Q: The target is the ribosomal protein eL8/eL30/eS12/Gadd45 domain-containing protein from Desulfitibacter.

Target sequence: MNENDVYNYLGIAQRAGKIVSGENTLLSKGNFNRYMLLVIATDASEAVKKRFVNKAINNKVEYLLFGDKEKLGLSIGKSPRTVLALIDRNLSQKIEELIGGEV

Starting binder: MKKPKKMSKEDFEYKKRVYEHFLSLFKKRPPSKFLYIQFKLFIKESYKEAKKKNIELNEEQKELFKKMEELLKKLKEKIKKQ

Predicted complex (target, then binder):
Amino acid sequence: MNENDVYNYLGIAQRAGKIVSGENTLLSKGNFNRYMLLVIATDASEAVKKRFVNKAINNKVEYLLFGDKEKLGLSIGKSPRTVLALIDRNLSQKIEELIGGEV
Amino acid sequence: MKKPKKMSKEDFEYKKRVYEHFLSLFKKRPPSKFLYIQFKLFIKESYKEAKKKNIELNEEQKELFKKMEELLKKLKEKIKKQ
Repeated sequence: MNENDVYNYLGIAQRAGKIVSGENTLLSKGNFNRYMLLVIATDASEAVKKRFVNKAINNKVEYLLFGDKEKLGLSIGKSPRTVLALIDRNLSQKIEELIGGEV
Repeated sequence: MKKPKKMSKEDFEYKKRVYEHFLSLFKKRPPSKFLYIQFKLFIKESYKEAKKKNIELNEEQKELFKKMEELLKKLKEKIKKQ
């Protein structure tokens, strides 16, 4: 698994202003269906995972269980993050391609 | 550990919902490698959670996990034929 490439790309997305991060922020910023890819830390609590996976399914948003809270936060220059969302289709597709290349 | 715990009804229904979601996607479109990895990770984390919490699966829950593994195998096989 080439996890470092995904973390590096999340950093690029953050610098481009295309990341929304944090549980409360993601739930409070209007329509959830505006997100292109939801990234949920694998070590998030089961309650958080259920909440965001259900919300992603309900709103037809792609999601990925990936990494851990500490590494997700570090990748975007912030404290640990349980959940991130990409708001850009091209950057989301590139992350999906990186993940799919590990099959 | 001698006294394993039971999976909650809420957690079982959640896992069943996720399984049905992936099953419906498999029926509607050609599988992608991303879809396969996404579902594989869900299954892996589900087993890890059960082990961490010392959960003994009942018959219905074992059947759900078996169905998830079977779907994952079908996804992998279909991707190999692409």

A: All structures and binding effects here are computed, not measured, and could be mistaken.

Q: Binder E49, in helix 2, lies against the target's E46. Does E49Y leave predicted binding unchanged?

A: No, it goes up. Tyrosine keeps the contact, and binder K15 gains a salt bridge to E46. Removing the repulsion between neighboring glutamates probably helps. This mutant becomes the baseline.

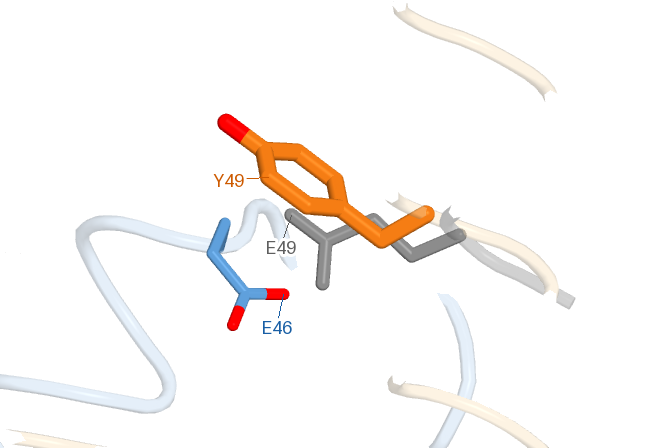
E49Y beside target E46, with the old side chain gray, the new one orange and target residues blue. Dashes in these pictures mark polar contacts in a single prediction; some don't hold up in repeat predictions, and the text doesn't count them.

Q: Binder Y14, in helix 1, rests on target K50 and V53. Y14L would impair recognition. True?

A: True, as modelled. Leucine touches both residues, but binder D11 and K15 lose their salt bridges, and D11 sits near the like-charged target E46. The smaller side chain may let the helix settle differently.

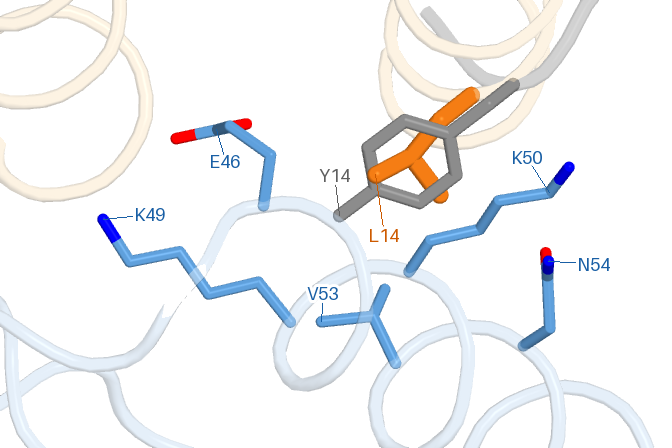
Y14L with target K50, V53 and their neighbors.

Q: Binder E10, in helix 1, forms a salt bridge with target K50. Rate E10D: helps, hurts, or neutral?

A: Neutral, by prediction. Aspartate is shorter but keeps the charge and the bridge.

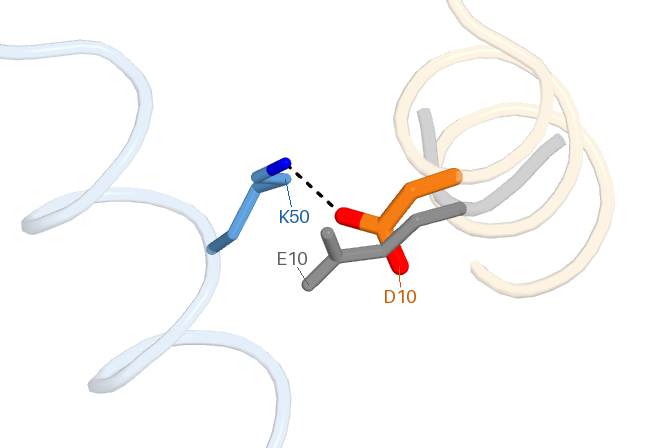
E10D beside target K50.

Q: Neighboring D11 also pairs with target K50. How would D11Y change the interaction?

A: It is expected to weaken it. Tyrosine hydrogen-bonds to target E46 but gives up the salt bridge, and binder Q38 loses its bond to the backbone of target L65 while gaining one to Y63. The bulky ring may shift the fit.

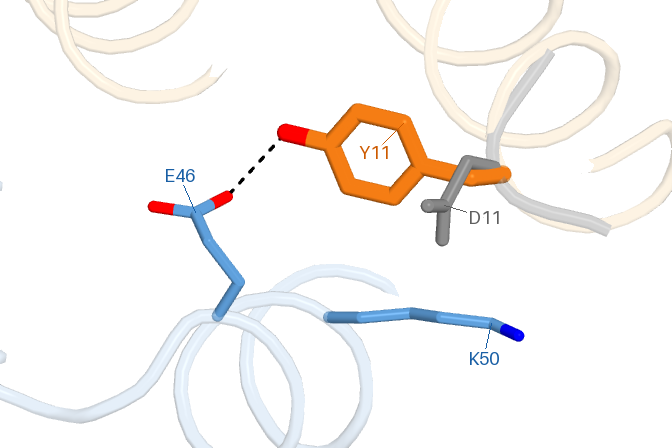
D11Y with target E46 and K50.

Q: Is E10Q, which removes the charge binder E10 offers target K50, an improvement over the baseline?

A: No, it's predicted to be on par. Glutamine only grazes K50, so this salt bridge seems dispensable.

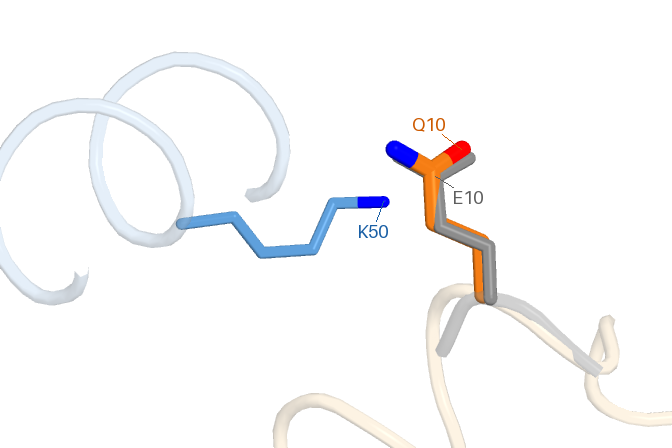
E10Q beside target K50.

Q: Back at binder Y14, against target K50 and V53, does Y14D leave binding unchanged?

A: No, predicted binding drops sharply. Aspartate touches K50 but not V53, and binder R17 loses its hydrogen bonds to target N54 and N58. A short, charged side chain is probably poor cover for the nonpolar valine.

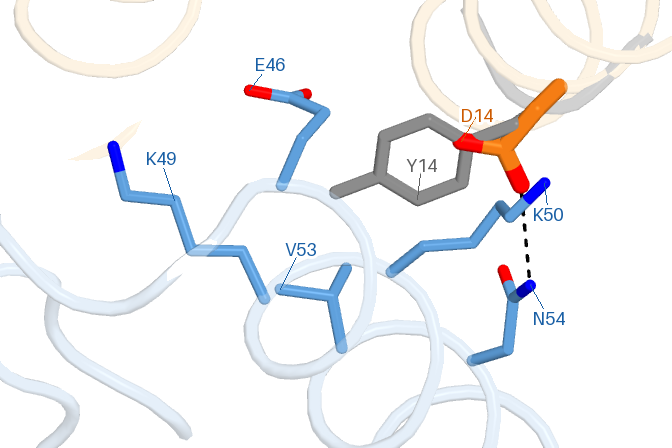
Y14D with target K50, V53 and N54.

Q: Binder K15, in helix 1, makes a salt bridge to target E46. K15V would impair recognition. True?

A: Not true; modelled recognition stays steady. Valine has no lasting target contact, which suggests the bridge adds little here. The baseline still carries only E49Y.

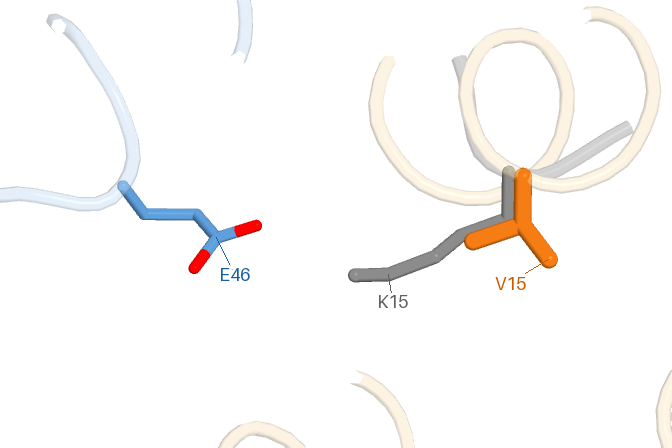
K15V near target E46.

Q: Binder Y14 touches target K50 and V53, K15 pairs with target E46, and L35 in helix 2 has no consistent partner. How do you rate Y14L, K15R and L35H together?

A: They help, according to the prediction, and all three enter the baseline. L14 and R15 keep the old contacts, while H35 and binder Q38 form hydrogen bonds to target E62, which loses its salt bridge with binder R29. Y14L fared worse alone, so the gain presumably comes from the other substitutions or the combination. Neither K15R nor L35H can be credited individually.

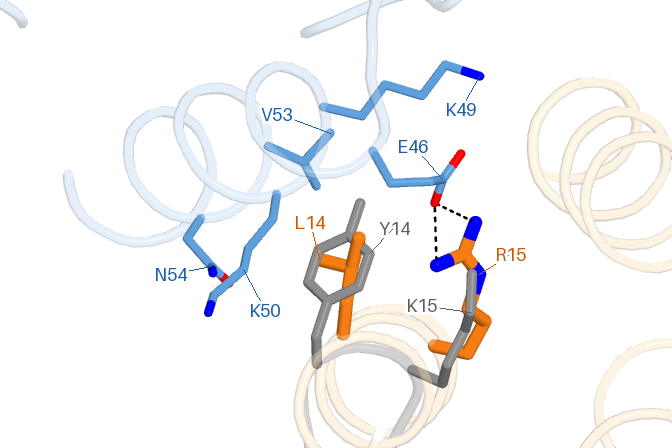
Y14L and K15R with target E46, K50 and V53.

Q: Binder R17, in helix 1, hydrogen-bonds to target N54 and N58 and leans on I57. How would R17M change the interaction?

A: It would weaken it greatly, the model suggests. Methionine lies against target V53 and N54, without the hydrogen bonds or the I57 contact. Those losses may explain the drop in this baseline.

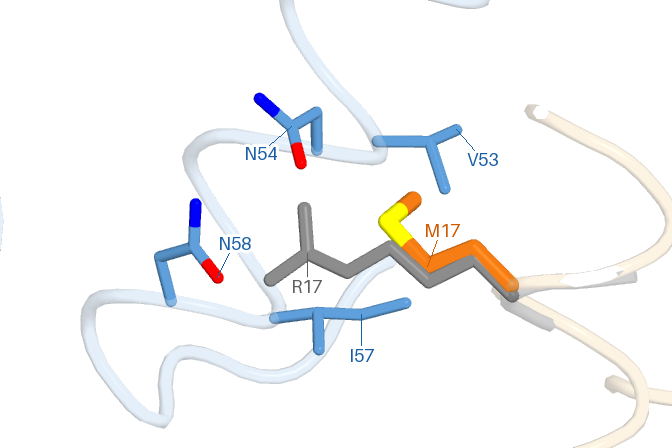
R17M with target V53, N54, I57 and N58.

Q: Binder E45, in helix 2, sits against target T42 and L65. Is the E45S mutant an improvement?

A: No, it comes out level in the prediction. Serine trades those contacts for a hydrogen bond to target K49, apparently an even exchange.

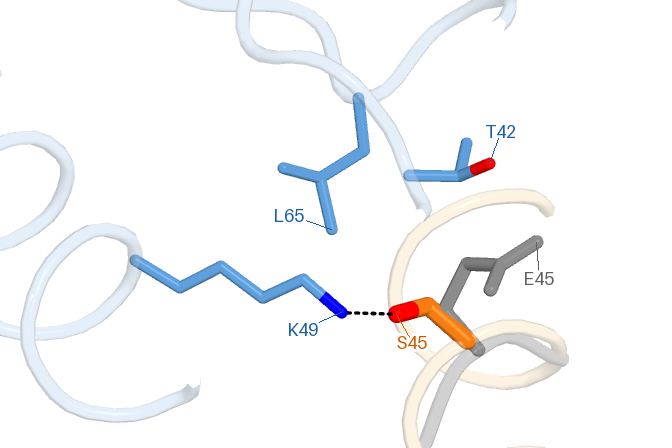
E45S with target T42, K49 and L65.

Q: In the current baseline, binder E10 touches target K50 without a salt bridge. Does E10D leave binding unchanged here?

A: Yes, as computed. Aspartate restores the bridge, yet that pairing again seems to matter little.

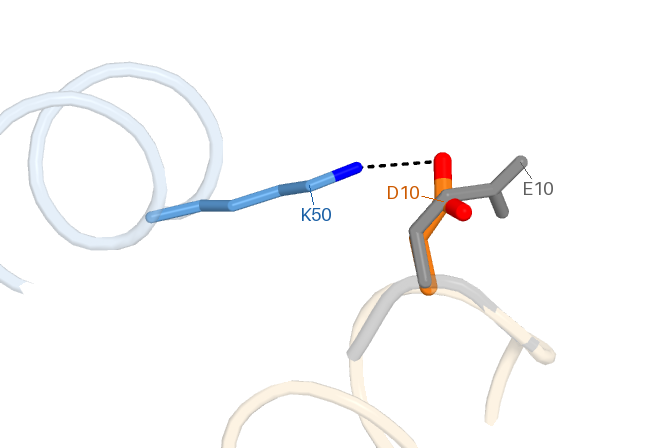
E10D beside target K50.

Q: Binder K78, in helix 3, has no stable contact with the target. K78R would impair recognition. True?

A: Not true; it is expected to hold steady. Arginine keeps the charge and likewise finds no partner.

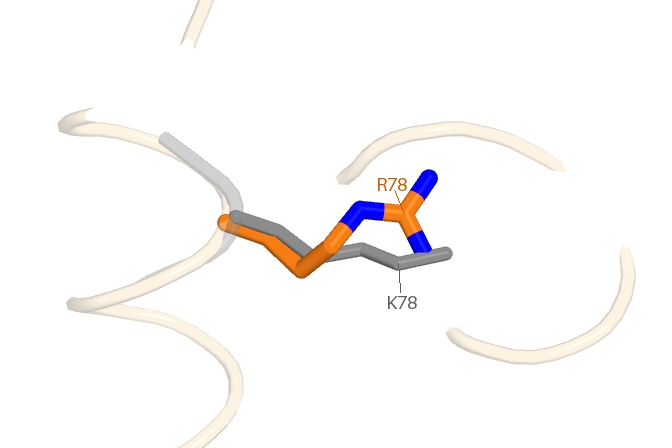
K78R, with no target residue close enough to show.

Q: In helix 2, binder K33 touches target G100 and V103, and I37 touches target I99, E102 and V103. K80, in helix 3, has no regular contact. Do K33R, I37A and K80L together help or hurt?

A: Neither; the predicted effect is neutral. R33 adds hydrogen bonds to the backbone of G100 and V103, A37 retains only I99, and L80 stays clear of the target. Gains and losses may cancel, but this mutant cannot separate them.

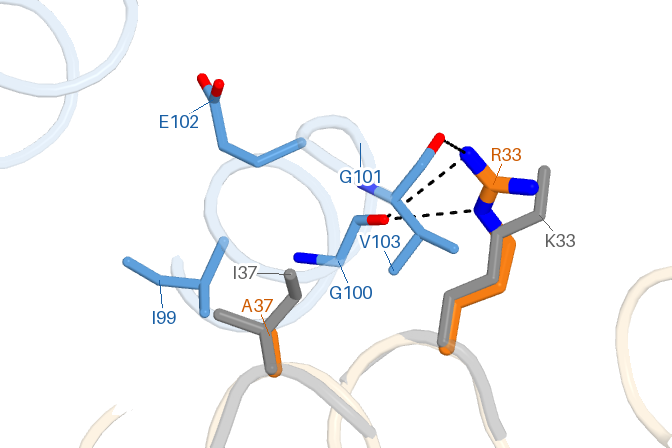
K33R and I37A with target I99, G100, E102 and V103.

Q: Binder D11 now lies near target E46, another negative charge. How would D11G change the interaction?

A: It is predicted to strengthen it, and D11G joins the baseline. Glycine hardly touches E46, while binder E10 settles against target E46 and A47, and binder E13 against target K50. Relieving the repulsion without adding tyrosine's bulk plausibly lets helix 1 fit more closely.

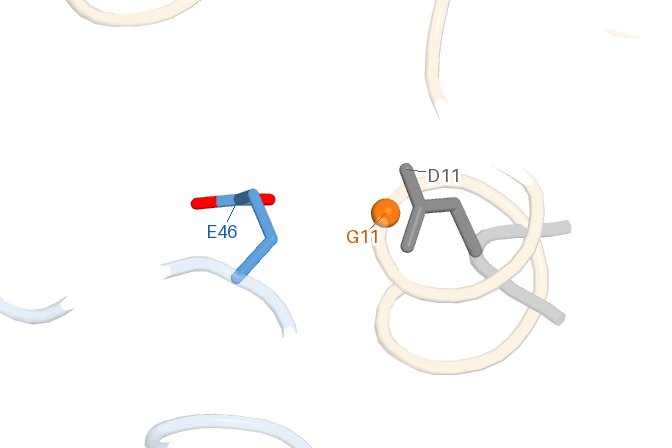
D11G near target E46.

Q: Binder R17 still bonds to target N54 and N58 and touches I57. Is R17M an improvement over this baseline?

A: No, it's modelled as on par, in contrast to its earlier steep drop. Methionine again lacks the hydrogen bonds, but now lies along target K50, V53, N54 and I57. With G11 present, broader packing may compensate. The baseline keeps R17.

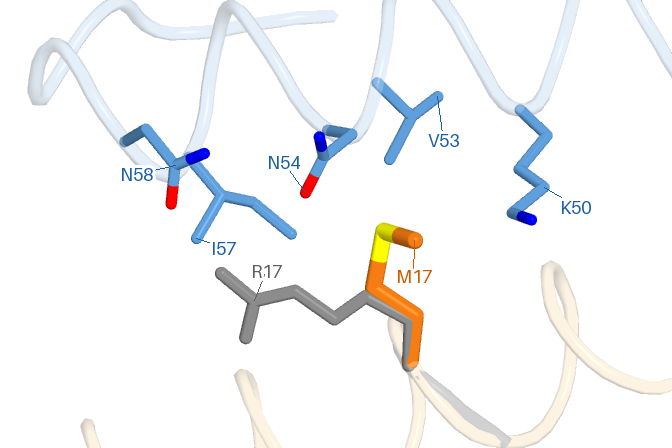
R17M with target K50, V53, N54, I57 and N58.

Q: Binder K80 remains out of steady contact with the target. Does K80L alone leave binding unchanged?

A: Yes, in the prediction. Leucine makes no lasting contact either, so the position appears to lie outside the interface.

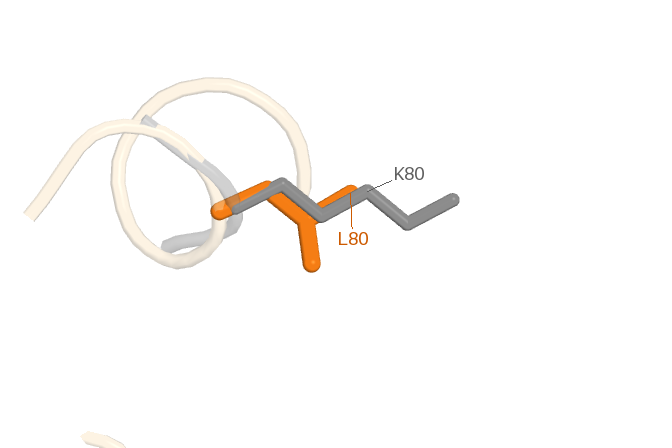
K80L, with no target residue near enough to draw.

Q: Which design is best overall?

A: The one carrying D11G, Y14L, K15R, L35H and E49Y. Its modelled interface is confident, and it is predicted to bind far better than the starting design.

Final binder: MKKPKKMSKEGFELRKRVYEHFLSLFKKRPPSKFHYIQFKLFIKESYKYAKKKNIELNEEQKELFKKMEELLKKLKEKIKKQ

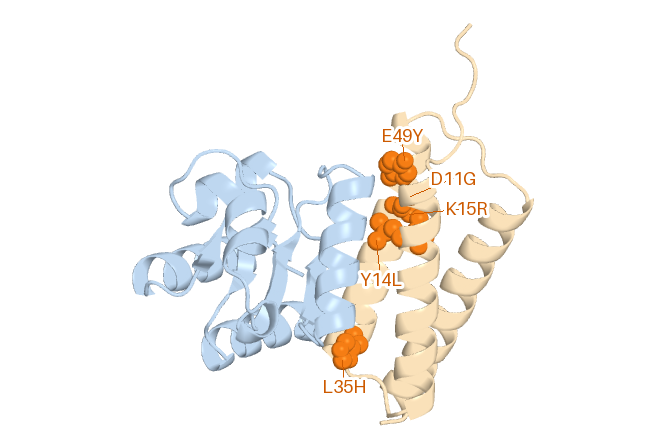
The final complex, with the target pale blue, the binder pale orange and the changed side chains as orange spheres.

Q: What does this target want from a binder?

A: Along binder helix 1, the predictions favor a hydrophobic residue at 14 to cover target V53: tyrosine, or leucine alongside R15 and H35. Arginine at 17 bonds to target N54 and N58 and is the safer choice, since methionine matches it only with G11. Near target E46, they favor glycine at binder position 11 and uncharged tyrosine at 49.

Helix 2 supplies the rest of the main contacts. Binder F34 and I37 cover target I99, F42 covers target L65, and H35 and Q38 offer hydrogen bonds to target E62 and the Y63 backbone. These roles come from the modelled structure, without single substitutions to test them.

Binder positions 10, 45, 78 and 80 tolerate the changes tried, and an extra salt bridge does not guarantee a gain. The predictions argue against negative charge at 49 or 11 when it faces target E46, a bulky ring at 11, and aspartate at 14.